# Reading the interface of an endonuclease minibinder

The target is an endonuclease, an enzyme that cuts within a nucleic acid strand; the sequence shown may be one domain of it.

Target sequence: MLTHNDLVEIGYKWVMKRCGAALKEHKTICDEIPDILGFNQHGSFLLEAKTSIADFLVDKNKPFRTSPDDGVGDWRFFITPKGLITIDKLPPNWGLIEVSDNGKVVSVYNPFGKGNIYSQWDKCKKNFKKEYLFLYSALKKYKNEKTT

The site centres on a helical stretch of the target, where F128, Y132, L135, Y136, L139 and Y142 offer aromatic and aliphatic surface, flanked by K129 and K143. Strand residues G20 to L23 and F39 lie alongside, as do loops carrying H42 and K123. The binder has 72 residues and faces the site with its second and third helices.

Starting binder: QSFEDIFDFFRRAARRIDPDDIDAMERLAQAILRFIDNAEENGSMSAEMLERFEQFFMGILAQALRKLQKRQ

Folding the sequences together gives this model.
Amino acid sequence: MLTHNDLVEIGYKWVMKRCGAALKEHKTICDEIPDILGFNQHGSFLLEAKTSIADFLVDKNKPFRTSPDDGVGDWRFFITPKGLITIDKLPPNWGLIEVSDNGKVVSVYNPFGKGNIYSQWDKCKKNFKKEYLFLYSALKKYKNEKTT
Amino acid sequence: QSFEDIFDFFRRAARRIDPDDIDAMERLAQAILRFIDNAEENGSMSAEMLERFEQFFMGILAQALRKLQKRQ
Repeated sequence: MLTHNDLVEIGYKWVMKRCGAALKEHKTICDEIPDILGFNQHGSFLLEAKTSIADFLVDKNKPFRTSPDDGVGDWRFFITPKGLITIDKLPPNWGLIEVSDNGKVVSVYNPFGKGNIYSQWDKCKKNFKKEYLFLYSALKKYKNEKTT
Repeated sequence: QSFEDIFDFFRRAARRIDPDDIDAMERLAQAILRFIDNAEENGSMSAEMLERFEQFFMGILAQALRKLQKRQ
């Protein structure tokens, strides 16, 4: 049975194929704690791991989900075990990454209908200052770890 | 058009930065952020142009983060 941590690790690898850098469960002073937030020169990927329907439904009620422009991520995905969530239950402009029992990504639904293409014209509106906070915080953290 | 010229100036400045010079990347990013903040306060830039500056800014910081994470 896939755990939340299993999904986060699989999602991190998936993101790192598309991004040069990513954060796992990085906390800042803001109210959002993304499971994975990846960055490339064109935008950002947000992944949220869900192992149960109940967890998925709770997530949909968070303030930055009911007001999605207050969230982070240009391209947003839930990552789940295969069959947990159907596409018709996804919030607008959210995709779905499905993982088989053996830990392989077996399906990726792009909510913009562009397959594996993630363009500047097909992005969620986001809170730029909030997302900058994640990058700034991460840069400071990694610079401090380098001093030793 | 004027914003396009400024965007091109920042893009050319970024191309001149040594890809291993993280401090220079951060300095350029901060200059872009100050420009974005001033343009937002003045209301002088279209939403489309603002998004281009914002993404360019974030892209520079993402490259800096990539370099720091690879050194780990």

Nothing here is measured in a lab: every structure and every effect comes from computational prediction. Each mutant carries changes to the binder and is compared with the baseline, the best design so far, which at first is the starting binder.

## I22->A

Q: What happens when I22->A shortens a side chain in helix 2?

A: The mutant is predicted to bind much worse and is dropped. Neither isoleucine nor alanine makes steady contact with the target here, yet binder Q30 loses its hydrogen bond to target Y132, and binder E26 stops packing on target K143. Direct contacts do not explain the loss; the isoleucine may support the binder's own fold.

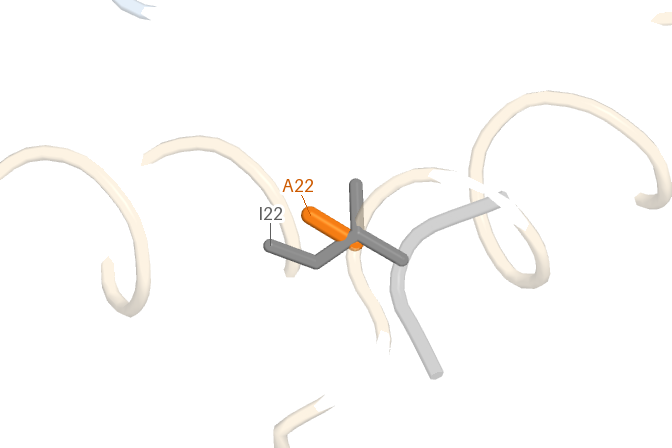
I22->A, with no target residue near enough to draw; close-ups show old side chains gray, new ones orange and target residues blue. Throughout, dashed lines are the polar contacts of just the one model drawn; a bond that most other predictions lack is treated as absent in the text.

## E54->Y/Q69->R/R71->W

Q: How does helix 3 fare with E54->Y/Q69->R/R71->W?

A: This set is expected to hurt greatly, so the baseline stays. Binder Y54 adds target Y132 to its contact with F128, but R69 gives up glutamine's hydrogen bonds to target Y142 and the A22 backbone. Binder W71 lies against target G20, where arginine met K146. The whole binder shifts, so blame is hard to assign.

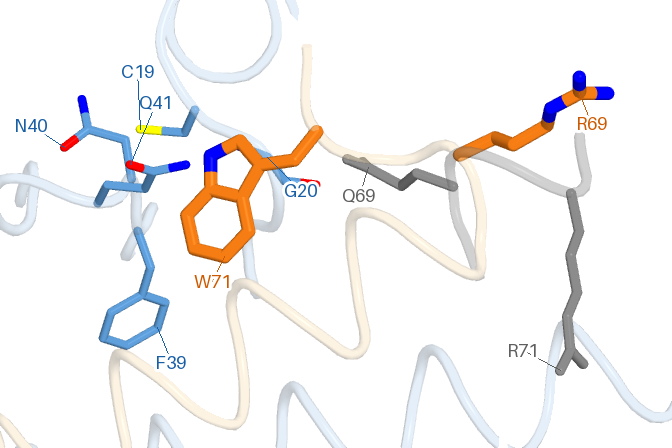
Q69->R/R71->W near target G20, F39 and Q41, with the old binder laid onto the new pose.

## Q55->R/R71->H

Q: What does Q55->R/R71->H do?

A: The pair is predicted to bind worse and is set aside. Binder Q55 hydrogen-bonds to target K123 and the Q41 backbone. Arginine instead forms a salt bridge with target D74, but brings positive charge close to K123 and K126, which may offset the gain. Binder H71 also loses most of the contact with target K146.

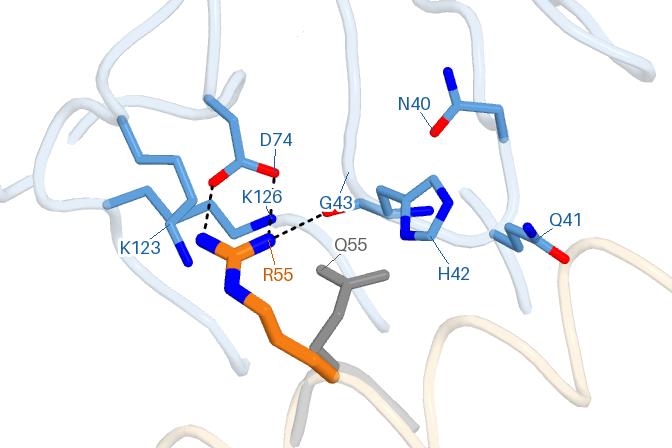
Q55->R among target Q41, H42, D74, K123 and K126.

## L33->M/F57->T

Q: What follows from L33->M/F57->T, one change in each contacting helix?

A: The mutant is predicted to bind better and becomes the baseline. In helix 2, M33 keeps leucine's contacts with target F128 and Y132 and also reaches K129. In helix 3, the smaller T57 touches Y132 but leaves F128. Binder Q30 moves its hydrogen bond from target Y132 to Y136. Less bulk beside a flexible methionine may let the helices settle, though neither change is tested alone.

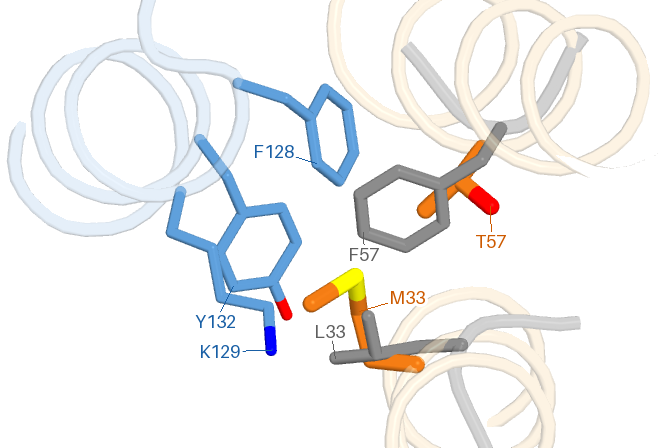
L33->M/F57->T beside target F128, K129 and Y132.

## T57->F/L61->M

Q: How does T57->F/L61->M compare with the baseline?

A: It is expected to hurt badly and is not kept. Binder F57 regains target F128, and M61 adds Y136 to leucine's contacts with Y132, L135 and L139. However, binder Q30 loses its hold on target Y136. Extra contact from one side chain can apparently come at a neighbour's expense.

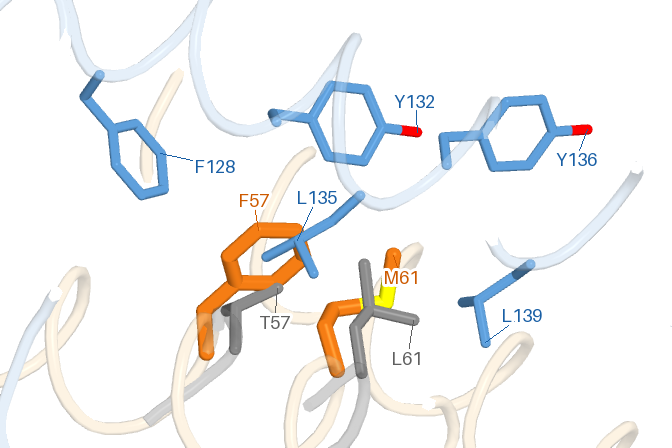
T57->F/L61->M against target F128, Y132, L135, Y136 and L139.

## Q55->N/R71->Y

Q: What is the effect of Q55->N/R71->Y?

A: Predicted binding is about the same, and the baseline stands. The shorter amide of binder N55 still rests on target H42, hydrogen-bonding to its backbone in place of Q41's. Binder Y71 lies against target K146 as arginine does. Similar contacts survive, which fits the outcome.

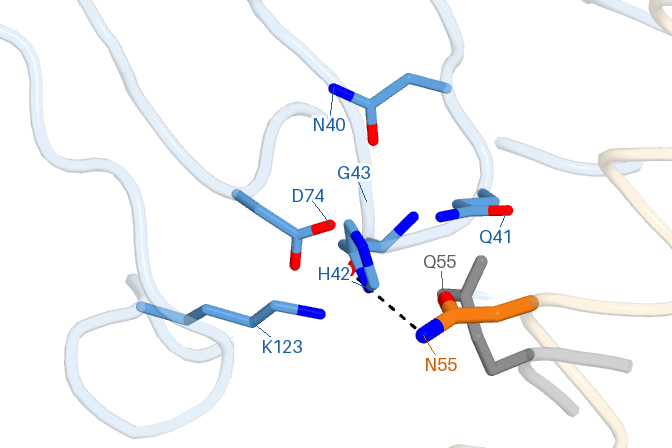
Q55->N near target Q41, H42 and K123.

## D23->K/Q69->V

Q: What comes of D23->K/Q69->V, in helices 2 and 3?

A: The mutant is predicted to bind worse and is discarded. Reversing the charge at binder position 23 removes the salt bridge to target K143. Binder V69 still touches target Y142, but its side chain cannot make glutamine's hydrogen bonds to that tyrosine and the A22 backbone. Either change could be responsible.

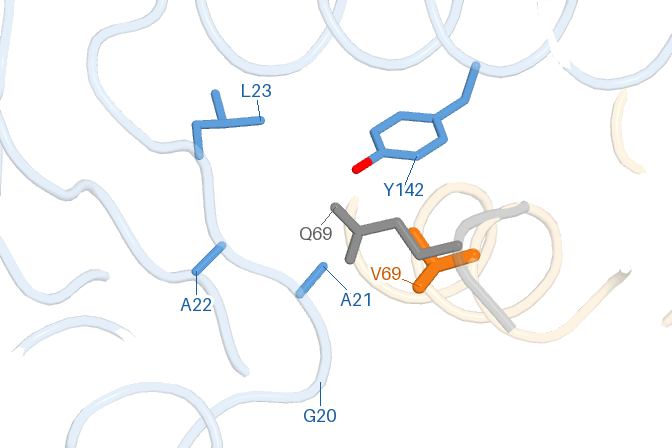
Q69->V near target A21, A22 and Y142.

## E26->D/L61->Y

Q: How does the binder take E26->D/L61->Y?

A: A large loss is predicted, so neither change is kept. Binder D26 preserves the salt bridge to target K143, and Y61 keeps leucine's partners while adding a hydrogen bond to target Y132. Yet binder T57 comes off Y132, and Q30 comes off target Y136. The larger ring may crowd the middle of the interface.

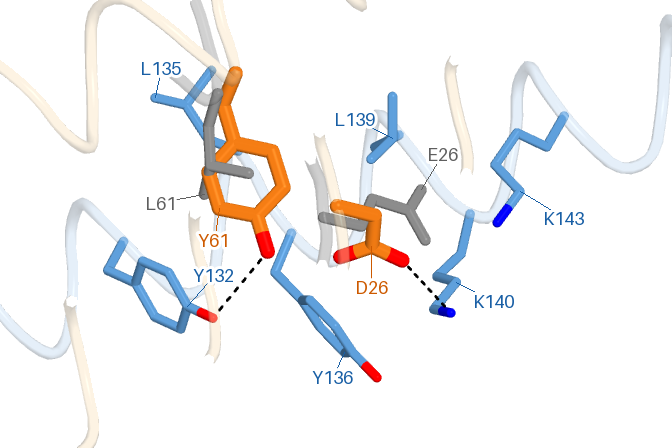
E26->D/L61->Y with target Y132, Y136, L139 and K143.

## E26->F/M33->I/Q55->G

Q: Where does E26->F/M33->I/Q55->G leave the design?

A: It is predicted to bind far worse, and the baseline remains. Binder F26 lies on target Y136 and L139 but has no charge to pair with K143. Binder I33 falls short of target K129, while G55 loses the target's Q41 and H42. The link from binder Q30 to target Y136 also goes, and the causes cannot be separated.

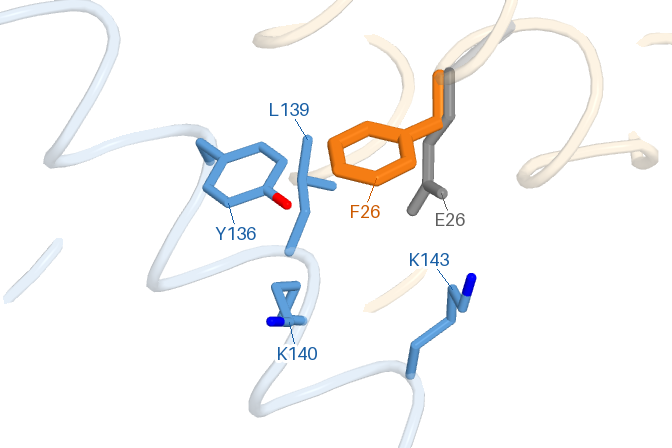
E26->F near target Y136, L139, K140 and K143.

## I22->V/Q55->Y/R71->A

Q: What does I22->V/Q55->Y/R71->A bring?

A: The set is expected to make little difference and is not carried forward. Binder V22, branched like isoleucine, rests on target K143, which I22 only grazes. Binder Y55 leaves target Q41 and H42 for D74, K123, K126 and F128, hydrogen-bonding to D74. Even alanine at binder position 71 touches target K146, suggesting that arginine is dispensable there.

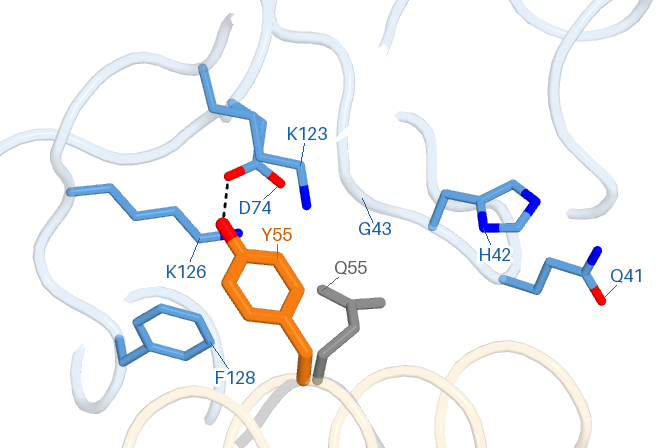
Q55->Y among target D74, K123, K126 and F128.

## E26->D/L65->M

Q: What happens with E26->D/L65->M?

A: Predicted binding holds roughly level, so the baseline is unchanged. Binder D26 pairs with target K140 as well as K143 and hydrogen-bonds to Y136. Binder M65 covers much the same hydrophobic patch as leucine, trading target L23 for A138. Since aspartate is tolerated here, tyrosine becomes the likelier cause of the loss in E26->D/L61->Y.

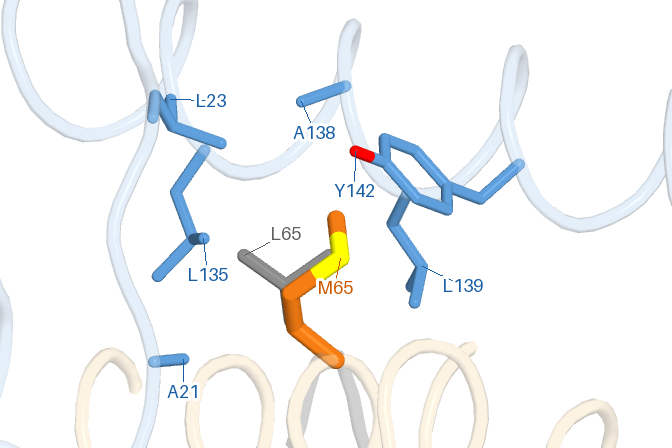
L65->M against target A21, L23, L135, A138, L139 and Y142.

## Q55->H/L61->W/Q72->D

Q: How does Q55->H/L61->W/Q72->D turn out?

A: It is expected to hurt severely and is dropped. Binder H55 stays on target H42 and hydrogen-bonds to K123, while terminal D72 loses target Y142. Binder W61 adds target Y136, but T57, L65 and Q30 lose target Y132, L135 and Y136 respectively. The pattern again suggests crowding at position 61, although that change is not isolated.

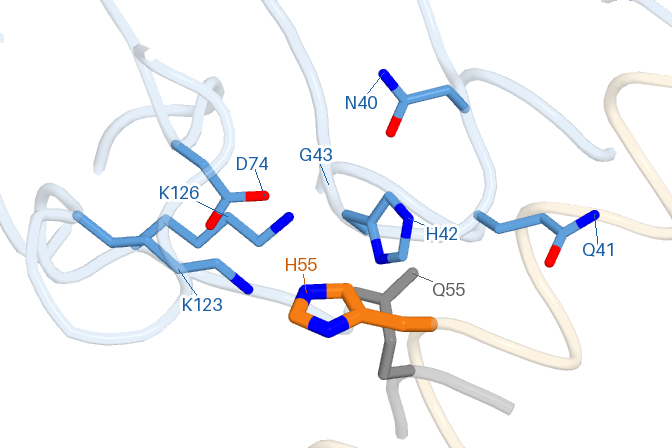
Q55->H near target Q41, H42, K123 and K126.

## R66->K

Q: What does R66->K, a swap of basic residues in helix 3, do?

A: It is predicted to bind about as well and is not adopted. Lysine lies against target G20 just as arginine does. Both offer a long chain and a positive charge, so arginine's particular head group seems unnecessary.

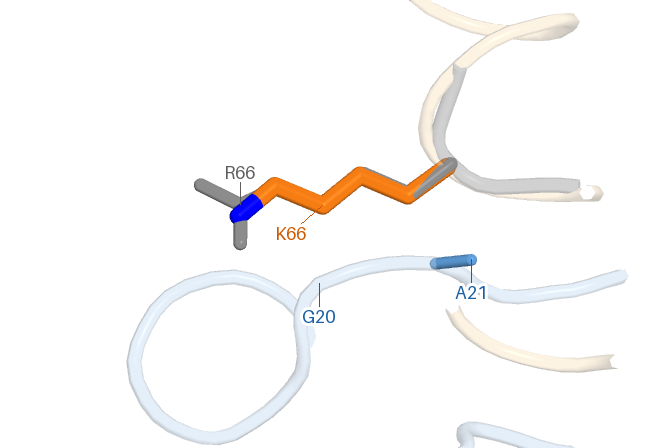
R66->K beside target G20 and A21.

## M58->L

Q: What is the effect of M58->L in the middle of helix 3?

A: This change is expected to help, and the mutant becomes the baseline. Leucine keeps methionine's contacts with target F128, E131, Y132 and L135 and gives up F39. Binder I36 and T57 now pack on target F128, while binder Q55 exchanges target Q41 and H42 for K123. The shorter, branched side chain probably lets the binder close more snugly around F128.

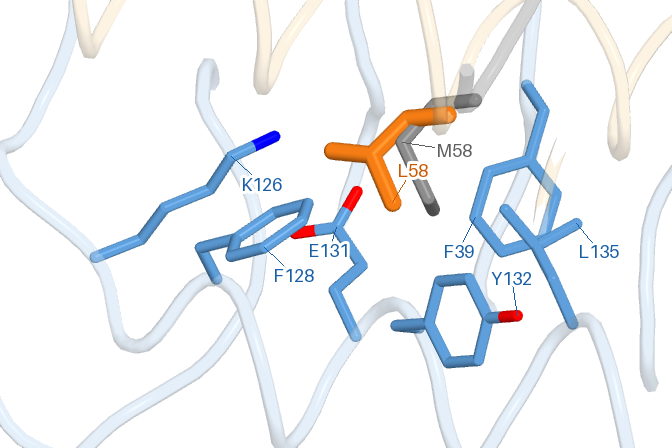
M58->L among target F39, F128, E131, Y132 and L135.

## Q69->M

Q: What happens when Q69->M replaces a polar side chain with a nonpolar one?

A: No clear effect is predicted, and glutamine stays. Methionine loses the hydrogen bonds to target Y142 and the A22 backbone but keeps the packing on A21 and Y142. A side chain that spans this surface may therefore matter more than those bonds.

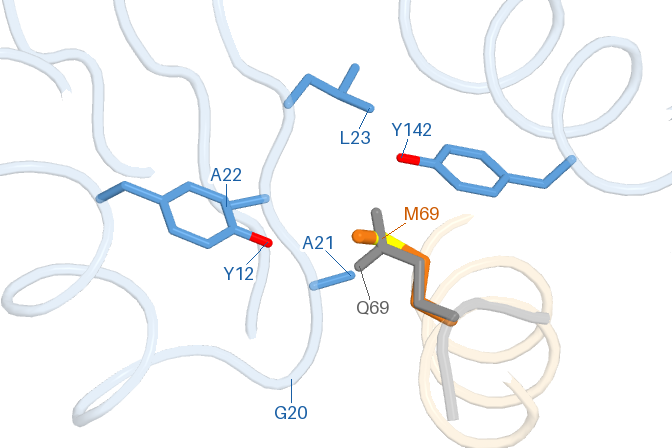
Q69->M near target A21, A22 and Y142.

## D23->A/E26->V/Q30->E

Q: How does helix 2 respond to D23->A/E26->V/Q30->E?

A: The mutant is predicted to bind better, and all three changes enter the baseline. Binder positions 23 and 26 give up their salt bridges to target K143 and pack against it, with V26 also touching Y136. Binder E30 takes over the salt bridge while keeping the hydrogen bond to target Y136, and binder R27 gains a hydrogen bond to the K143 backbone. One well-placed acid with small nonpolar neighbours seems to suit this lysine, but the credit belongs to the set.

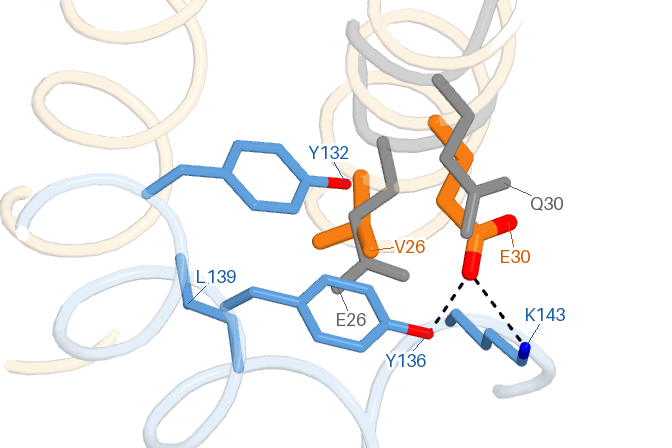
E26->V/Q30->E beside target Y132, Y136, L139 and K143.

## I36->D/D37->L/A64->G

Q: What results from I36->D/D37->L/A64->G?

A: The set is expected to hurt and is left behind. Binder D36 loses isoleucine's packing on target F128, and L37 cannot form aspartate's salt bridge to K129. Binder G64 scarcely reaches target L139, which alanine packs on, and glycine can also loosen a helix. Each change removes a well-matched contact, so any could contribute.

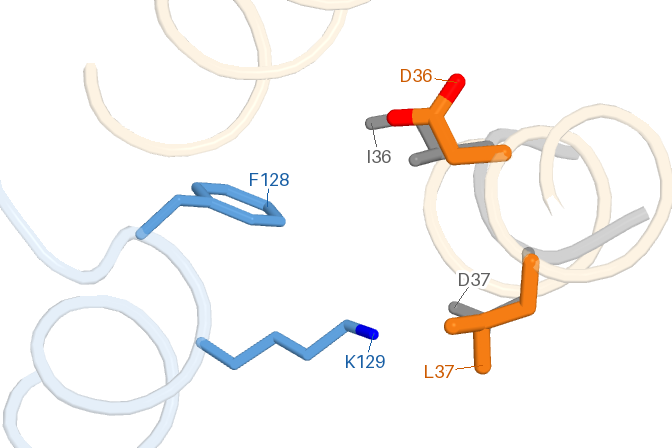
I36->D/D37->L near target F128 and K129.

## V26->W/L65->V

Q: How does V26->W/L65->V fare?

A: It is predicted to bind worse, so the baseline holds. Binder W26 adds target L139 and K140 to valine's contacts, but binder A23, R27 and E30 lose their links to target K143. Binder V65 keeps target L139 and gains A138 and Y142, yet leaves A21, L23, F39 and L135. Too much bulk at one position and too little reach at the other are both plausible causes.

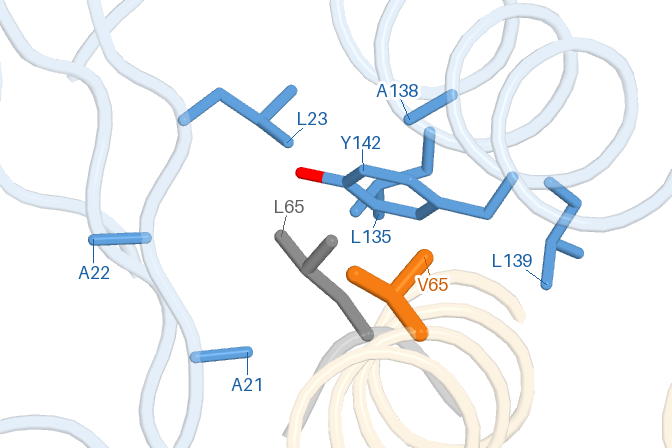
L65->V near target A21, L23, L135, A138, L139 and Y142.

## A29->F

Q: What does A29->F do in helix 2?

A: Much weaker binding is predicted, and alanine stays. Phenylalanine packs on target Y132, which alanine only brushes, but binder V26, R27 and E30 lose their links to target K143. The ring probably props helix 2 away from that lysine, costing more than the new contact provides.

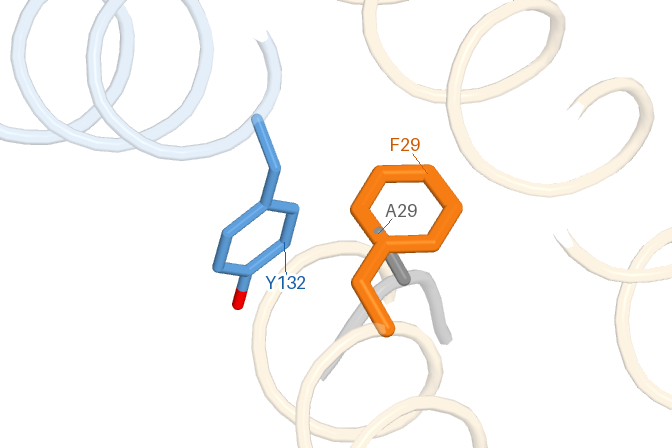
A29->F beside target Y132.

## The final design

The best design overall carries D23->A/E26->V/Q30->E/L33->M/F57->T/M58->L. It is predicted to bind far better than the starting binder, and its interface is modelled with confidence.

Final binder: QSFEDIFDFFRRAARRIDPDDIAAMVRLAEAIMRFIDNAEENGSMSAEMLERFEQFTLGILAQALRKLQKRQ

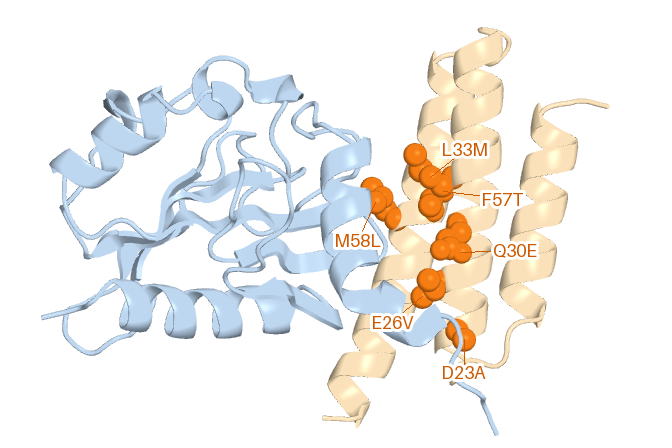
The final complex, with the target pale blue, the binder pale orange and side chains that differ from the start as orange spheres.

## What this target wants

The predictions favor medium-sized hydrophobic side chains along the target's helical face. Binder L58, L61 and L65 form the core, together covering target F128, Y132, L135, Y136, L139 and the neighbouring strands, with L68 continuing to Y142. Leucine is preferred to methionine at 58, whereas methionine appears tolerated at 65. Binder M33, I36 and the small T57 gather around target F128 and Y132.

At the flanks, they favor acids facing the target's lysines: binder D37 and E40 at K129, and E30 at K143 and Y136, with small nonpolar residues at binder positions 23 and 26. Binder position 69 suits glutamine or methionine, 66 takes either arginine or lysine, and 55 and 71 accept some varied replacements.

They disfavor extra bulk at close-fitting positions. Phenylalanine at binder position 29 is costly on its own, and every mutant with an aromatic at 26 or a replacement for L61 is predicted to bind worse, though always alongside other changes. Trimming binder I22 to alanine is also disfavored, despite its slight contact with the target. A new contact is worth judging by whether the neighbouring ones survive.